The surface covered by the binder combined a helical face with neighbouring strands on a regulator of ribonuclease activity B domain-containing protein from Clostridium. All structures and binding effects described here were predicted by computation, and none was measured.

Target sequence: MFKSINYKFKANIEKRERERLYLDTIKALKNAGSDLSKPHHIEHHFAVMHNCNITKMAESLKNEGYEVSEVYEETKEHGEKYYYFDGCKYCLVEPNIIFAESKRMTEIAAAFNEVYDGWGTKVE

Starting sequence of the 68-residue minibinder: SRLRRYLRYAQRYAETDDPRAQRLARQLRRLLAERGDPDAARTPPSGPYVMSELKRREAERVVAALLG

In silico complex, binder last:
Amino acid sequence: MFKSINYKFKANIEKRERERLYLDTIKALKNAGSDLSKPHHIEHHFAVMHNCNITKMAESLKNEGYEVSEVYEETKEHGEKYYYFDGCKYCLVEPNIIFAESKRMTEIAAAFNEVYDGWGTKVE
Amino acid sequence: SRLRRYLRYAQRYAETDDPRAQRLARQLRRLLAERGDPDAARTPPSGPYVMSELKRREAERVVAALLG
Repeated sequence: MFKSINYKFKANIEKRERERLYLDTIKALKNAGSDLSKPHHIEHHFAVMHNCNITKMAESLKNEGYEVSEVYEETKEHGEKYYYFDGCKYCLVEPNIIFAESKRMTEIAAAFNEVYDGWGTKVE
Repeated sequence: SRLRRYLRYAQRYAETDDPRAQRLARQLRRLLAERGDPDAARTPPSGPYVMSELKRREAERVVAALLG
């Protein structure tokens, strides 16, 4: 009970902060001159620690209608390897759409014990 | 390195003239140059880009830790 309540409270704060930052990102996109009435090519960023999960996550993203980018590999200072790729899709840059998609991307990454690392987009 | 990934996004974001993105891109180039990484001089991809504020803040925290 106590741990469950504390976890829910902390998770709600983190969710609200993430959503606020996404709203700030949409505002930055508008301020950069983007026409928000147009669909944008949204790139959802993933950071993957386990090589075997790359293909599995790419397949999950493709099944949900996302294009998957080339994989970029990084070797950290102590020899750890990270793999980065994007799940990309055209959609309107509206808060409810972004919140729902980012939640889904978080769920996909969590199912593999990997990380959803936010999103970005080209100015349209 | 993580610095390369952040620079790829930050230097495109800097094309929007956001001063935080421009500062971040300069700091990332400096750190990569200090490490002999050729990406420090890399020409950015075409077209301005906005990275999420969550990721920008994460990159700034990493840069601050390395510069401090």

The starting design could not be placed on the target with confidence. Each step introduced one or more mutations into the parent, meaning the best binder up to that point, and was judged against it.

Step 1 changed arginine 12 to glutamate, with which the binder was expected to bind less tightly. The mutation reversed a charge in the binder's first helix. Neither version had a dependable binding mode, so no contact could account for the decline. Arg12 was kept.

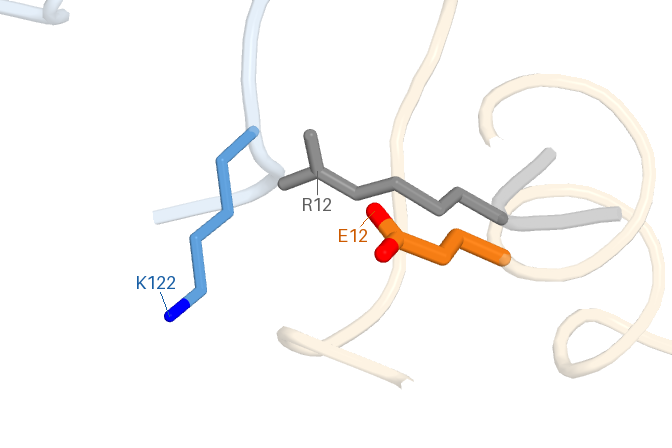
Arginine 12 to glutamate with target Lys122; in the close-ups, the old side chain is gray, the new one orange and the target's residues blue. Here and below, any dashes link polar atoms that lie close in one sampled model; only those that persist from model to model count as bonds in the text.

In step 2, predicted affinity after mutation of tyrosine 49 to phenylalanine turned out lower. The binder's strand kept an aromatic ring but lost a hydroxyl able to form hydrogen bonds. With the complex still poorly defined, no partner for that hydroxyl could be identified, and the parent was retained.

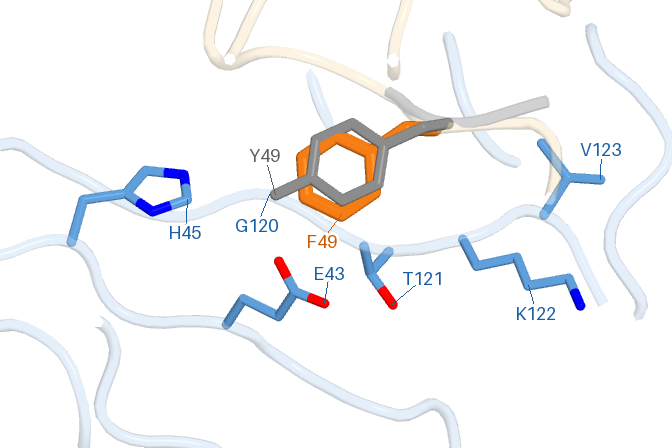
Tyrosine 49 to phenylalanine, with target Glu43, His45 and Gly120 to Val123.

Step 3 altered the same strand by changing methionine 51 to tyrosine, and the modelled grip on the target loosened. A flexible side chain had given way to a rigid ring with a polar tip, but the uncertain placement of both designs left the cause open. Met51 stayed.

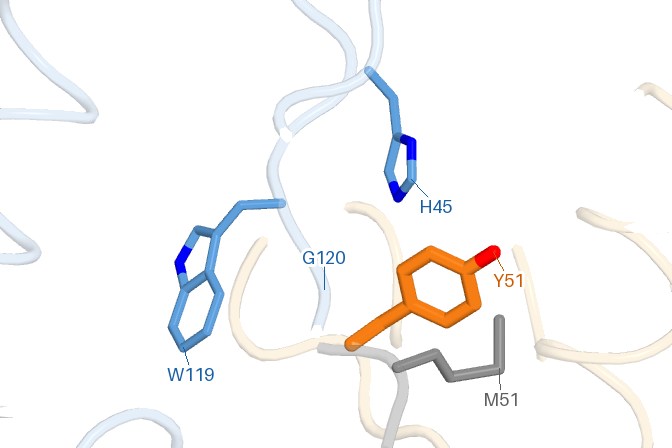
Methionine 51 to tyrosine, with target His45, Trp119 and Gly120.

In step 4, arginine 12 to aspartate was predicted to be an improvement. The binder now had a credible position on the target, although Asp12 itself made no persistent contact with it. Charge reversal alone could not explain the gain, since glutamate had done worse than arginine. An indirect effect of the shorter side chain on the binder's helix was possible, but the contacts did not settle this. The variant became the parent.

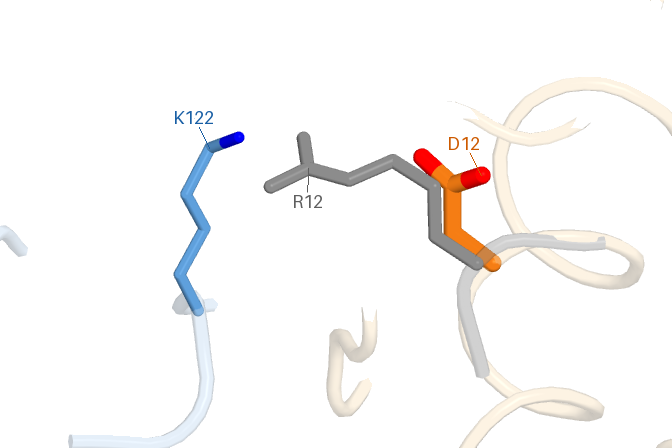
Arginine 12 to aspartate, with target Lys122.

Step 5 combined proline 48 to arginine, serine 52 to aspartate and leucine 54 to asparagine. The computed consequence for complex formation was a large loss. In the parent, Pro48 and Ser52 flanked the binder's strand and lay against target Val123 and Trp119, respectively, each pairing with its partner through backbone hydrogen bonding. Binder Leu54, in the following helix, rested on target Arg18 and Leu21. The variant had no reliable placement and was discarded, and the loss could not be assigned to any single mutation.

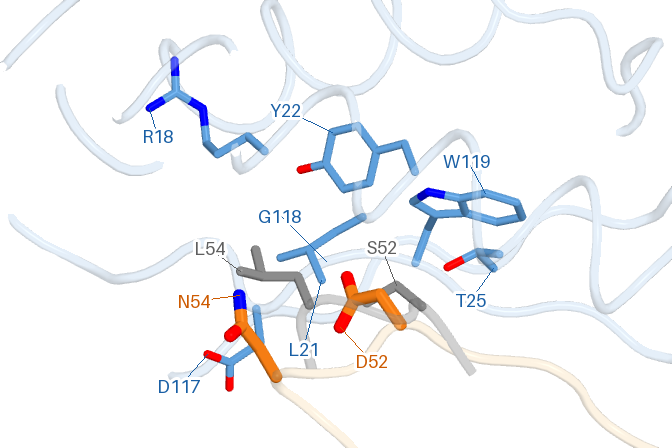
Serine 52 to aspartate and leucine 54 to asparagine, with target Arg18, Leu21, Tyr22, Thr25 and Asp117 to Trp119.

Step 6 repeated tyrosine 49 to phenylalanine, now alongside Asp12. All told, this variant was predicted to bind the target more weakly. The parent's Tyr49 lay against target Glu43, Gly120, Thr121 and Lys122, and hydrogen-bonded to Glu43, His45 and the backbone of Gly120. With phenylalanine, the binding mode became uncertain again, suggesting that the hydroxyl helped to position this particular parent. Tyr49 was kept.

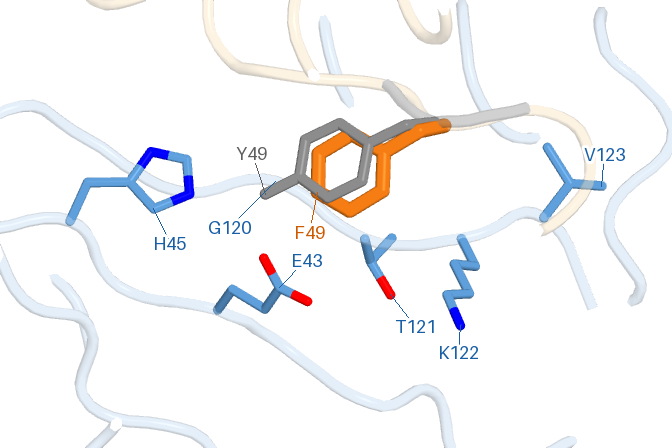
Tyrosine 49 to phenylalanine in the Asp12 binder, with target Glu43, His45 and Gly120 to Val123.

With leucine 54 to proline in step 7, the binder was expected to bind more tightly. Leucine had touched target Arg18 and Leu21, whereas proline sat against Leu21 and Tyr22. Proline is often well tolerated near the start of a helix, and its compact ring may have suited these hydrophobic neighbours while stiffening the local backbone. Pro54 was carried forward.

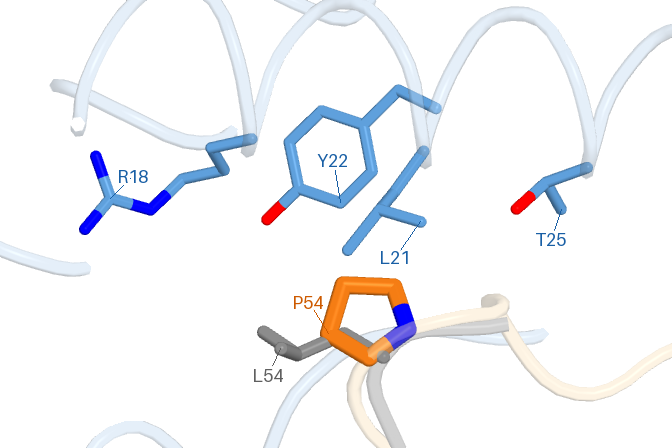
Leucine 54 to proline, with target Arg18, Leu21, Tyr22 and Thr25.

In step 8, computed affinity following tyrosine 49 to leucine turned out far lower. The parent's tyrosine hydrogen-bonded to target Glu43 and His45 and spread its ring along Gly120 to Lys122. Leucine offered neither a hydroxyl nor a flat face, which may explain why the variant could not be placed reliably. The parent was unchanged.

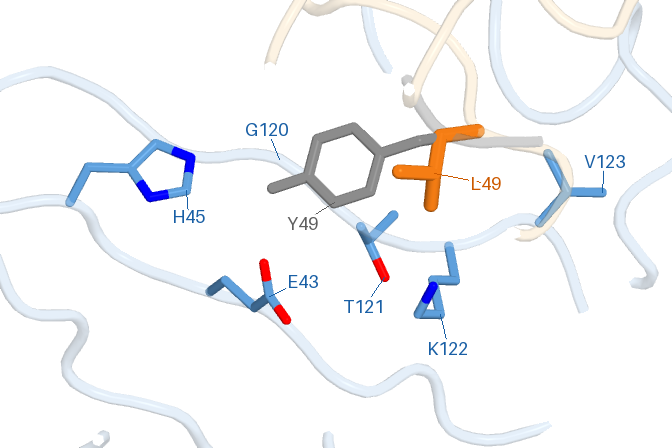
Tyrosine 49 to leucine, overlaid on the parent's pose, with target Glu43, His45 and Gly120 to Val123.

Step 9 changed serine 1 to asparagine, and the binder's predicted hold on the target loosened sharply. Ser1 had hydrogen-bonded to target Glu74 through its backbone, and the variant lacked a well-defined complex. Asparagine could in principle make the same backbone bond, so that contact did not explain the size of the effect. Ser1 was retained.

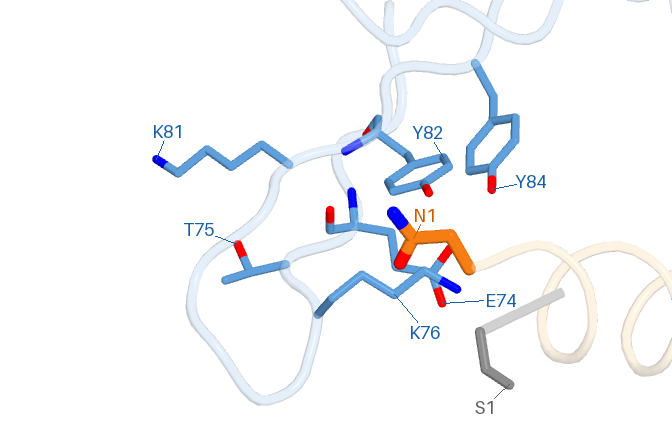
Serine 1 to asparagine, overlaid on the parent's pose, with target Glu74, Thr75, Lys76, Lys81, Tyr82 and Tyr84.

In step 10, serine 52 to aspartate, made alone, was modelled as a large improvement. Aspartate preserved serine's packing on target Trp119 and its hydrogen bonding to that residue's backbone, and it also reached Tyr22 and Gly118. The carboxylate, a good acceptor for backbone NH groups, may have secured the junction between the binder's strand and helix while covering more of the target. This mutation was therefore unlikely to have caused the loss in step 5 by itself. Asp52 entered the parent.

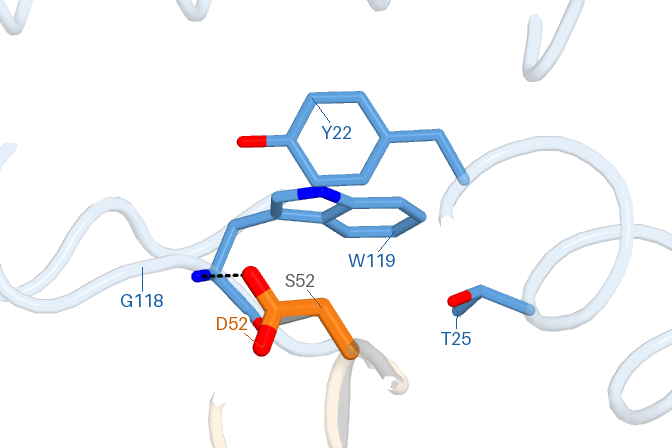
Serine 52 to aspartate, with target Tyr22, Thr25, Gly118 and Trp119.

Step 11 brought together tyrosine 49 to phenylalanine, methionine 51 to tryptophan and proline 54 to asparagine, with a predicted gain in complex formation. Phe49 gave up the hydrogen bonds to target Glu43 and His45, but stayed against Gly120 to Lys122 and added packing on Glu43. Trp51, like methionine, only grazed target Thr25, Trp119 and Gly120, and now also brushed His45. Asn54 kept proline's contact with target Leu21 and exchanged Tyr22 for Arg18, hydrogen-bonding to the latter's backbone.

Elsewhere, binder Tyr13 came to rest on target Ala28, and binder Val50 and Glu53 on Thr25. Hydrogen bonds were lost from binder Tyr9 to target His45 and from binder Lys55 to the backbone of Asp117. The binder appeared to have settled closer to the target's helical face, though no single mutation could be credited. All three were carried forward.

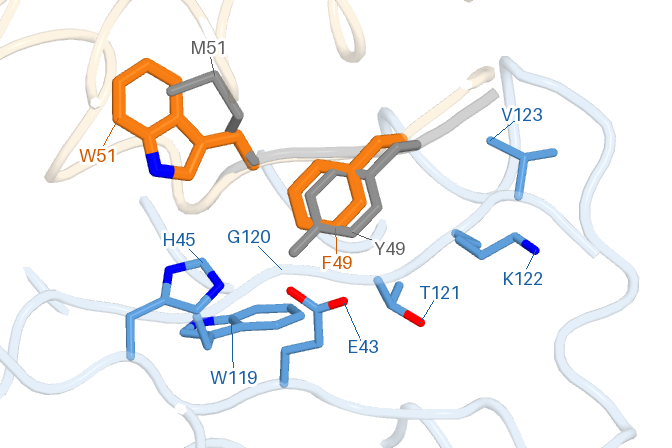
Tyrosine 49 to phenylalanine and methionine 51 to tryptophan, with target Glu43, His45 and Trp119 to Val123.

Step 12 changed valine 50 to serine, and overall the variant was predicted to bind far more weakly. Val50 had paired its backbone with target Thr121 while its side chain nestled against Thr25, Ala28 and Leu29, linking the strand and helix parts of the site. A small polar group probably suited this largely nonpolar patch poorly, and the binder's placement became uncertain. Val50 stayed.

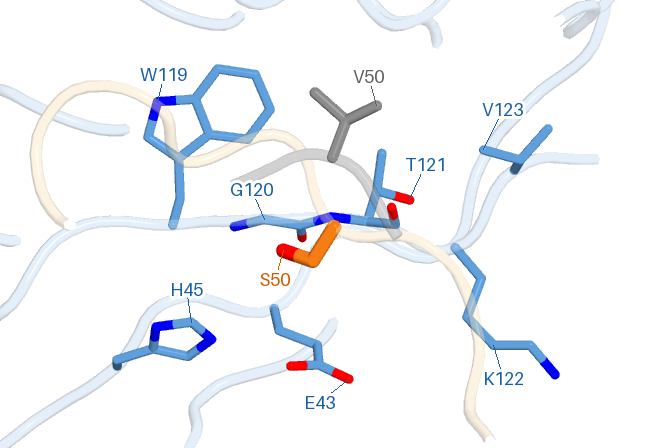
Valine 50 to serine, overlaid on the parent's pose, with target Glu43, His45 and Trp119 to Val123.

With valine 50 to alanine in step 13, the binder was expected to bind much less tightly. No dependable complex emerged, even though alanine is nonpolar. Taken with the serine result, this suggested that valine's branched bulk was needed against target Thr25, Ala28 and Leu29, and that its preference for strand conformations may have helped too. The parent was kept.

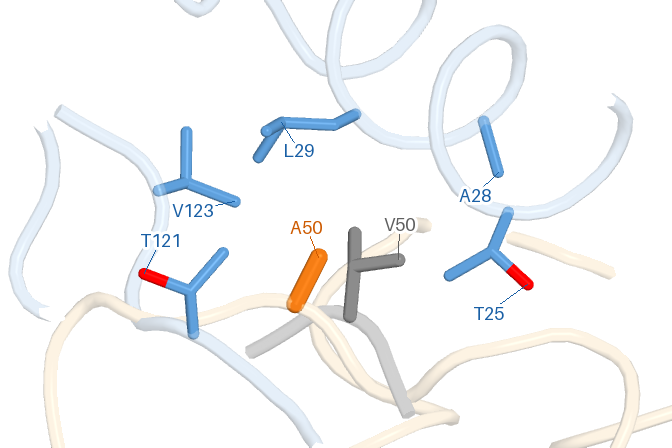
Valine 50 to alanine, overlaid on the parent's pose, with target Thr25, Ala28, Leu29, Thr121 and Val123.

In step 14, predicted affinity after phenylalanine 49 to tyrosine was essentially unchanged. Tyrosine restored the hydrogen bonds to target Glu43 and His45, and both rings packed on Glu43 and Gly120 to Lys122. The hydroxyl, favored in steps 2 and 6, thus seemed dispensable in this parent, perhaps because other contacts now held the binder in place. The result also implied that the gain in step 11 came from Trp51, Asn54 or both. Phe49 remained.

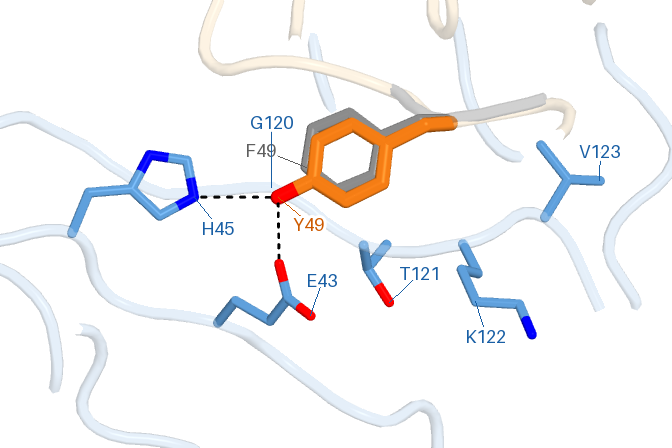
Phenylalanine 49 to tyrosine, with target Glu43, His45 and Gly120 to Val123.

Step 15 altered the binder by changing proline 48 to tyrosine, which greatly loosened its modelled grip. Proline had rested on target Val123 and paired with its backbone, whereas the variant could not be positioned with confidence. The proline ring may have held the entry to the binder's strand in a shape suited to pairing. That reading also fitted step 5, although arginine was never tested alone at this position. Pro48 was retained.

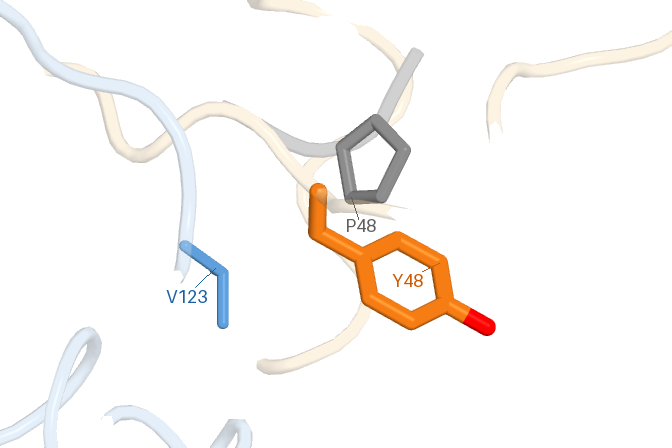
Proline 48 to tyrosine, with target Val123.

In step 16, asparagine 54 to threonine was predicted to be a large setback. Asparagine had lain against target Arg18 and Leu21 and hydrogen-bonded to the backbone of Arg18, while threonine left the binding mode unresolved. Loss of that bond was an incomplete explanation, since leucine and proline had supported a defined complex without it in earlier parents. Threonine's branching next to the backbone, which none of the other three shares, may have fitted this helical position badly. Asn54 was kept.

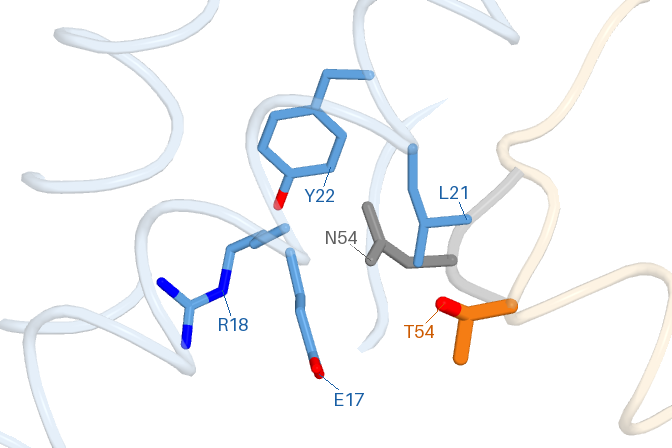
Asparagine 54 to threonine, with target Glu17, Arg18, Leu21 and Tyr22.

The best design overall was the one from step 11, which differed from the start by Asp12, Phe49, Trp51, Asp52 and Asn54. It was predicted to bind far better than the starting design, with a confidently modelled interface.

Final sequence: SRLRRYLRYAQDYAETDDPRAQRLARQLRRLLAERGDPDAARTPPSGPFVWDENKRREAERVVAALLG

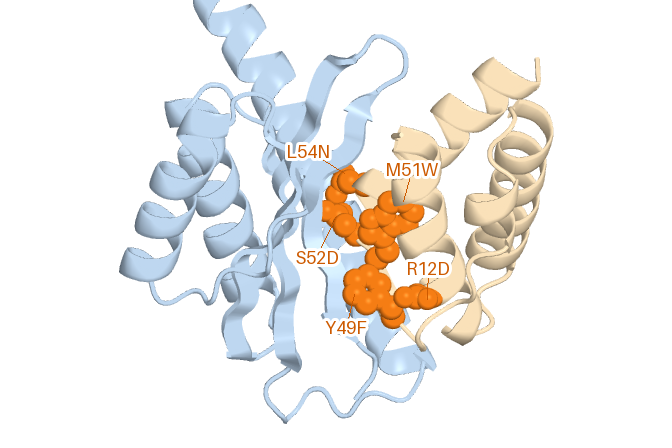
The whole final complex, with the target in pale blue, the binder in pale orange and the side chains that differ from the start as orange spheres.

The predictions favored a binder whose short strand and flanking residues paired with the backbone of target Trp119, Thr121 and Val123. Within that segment they favored proline at binder position 48 against Val123, an aromatic ring at 49 over Glu43 and Gly120 to Lys122, and valine at 50 against Thr25, Ala28 and Leu29. Aspartate at 52, beside target Tyr22, Gly118 and Trp119, gave the largest predicted gain from a single mutation. At 54, facing target Leu21, proline was preferred to leucine, while asparagine there and tryptophan at 51 were supported only in combination. Aspartate at 12 helped without a steady contact of its own.

Around this core, the modelled interface included binder Tyr9, Tyr13 and Thr16 on target His45, Ala28 and Ala32, respectively, and salt bridges from binder Arg5 and Lys55 to target Asp117. None of these was mutated, nor was binder Glu58, whose like charge lay close to Asp117. The predictions argued against small side chains at 50, leucine at 49, tyrosine at 48, threonine at 54 and asparagine at 1, and, on the weaker evidence of poorly defined complexes, against glutamate at 12 and tyrosine at 51. They favored keeping the hydroxyl of Tyr49 in the early designs, and were indifferent to it once the rest of the interface was established.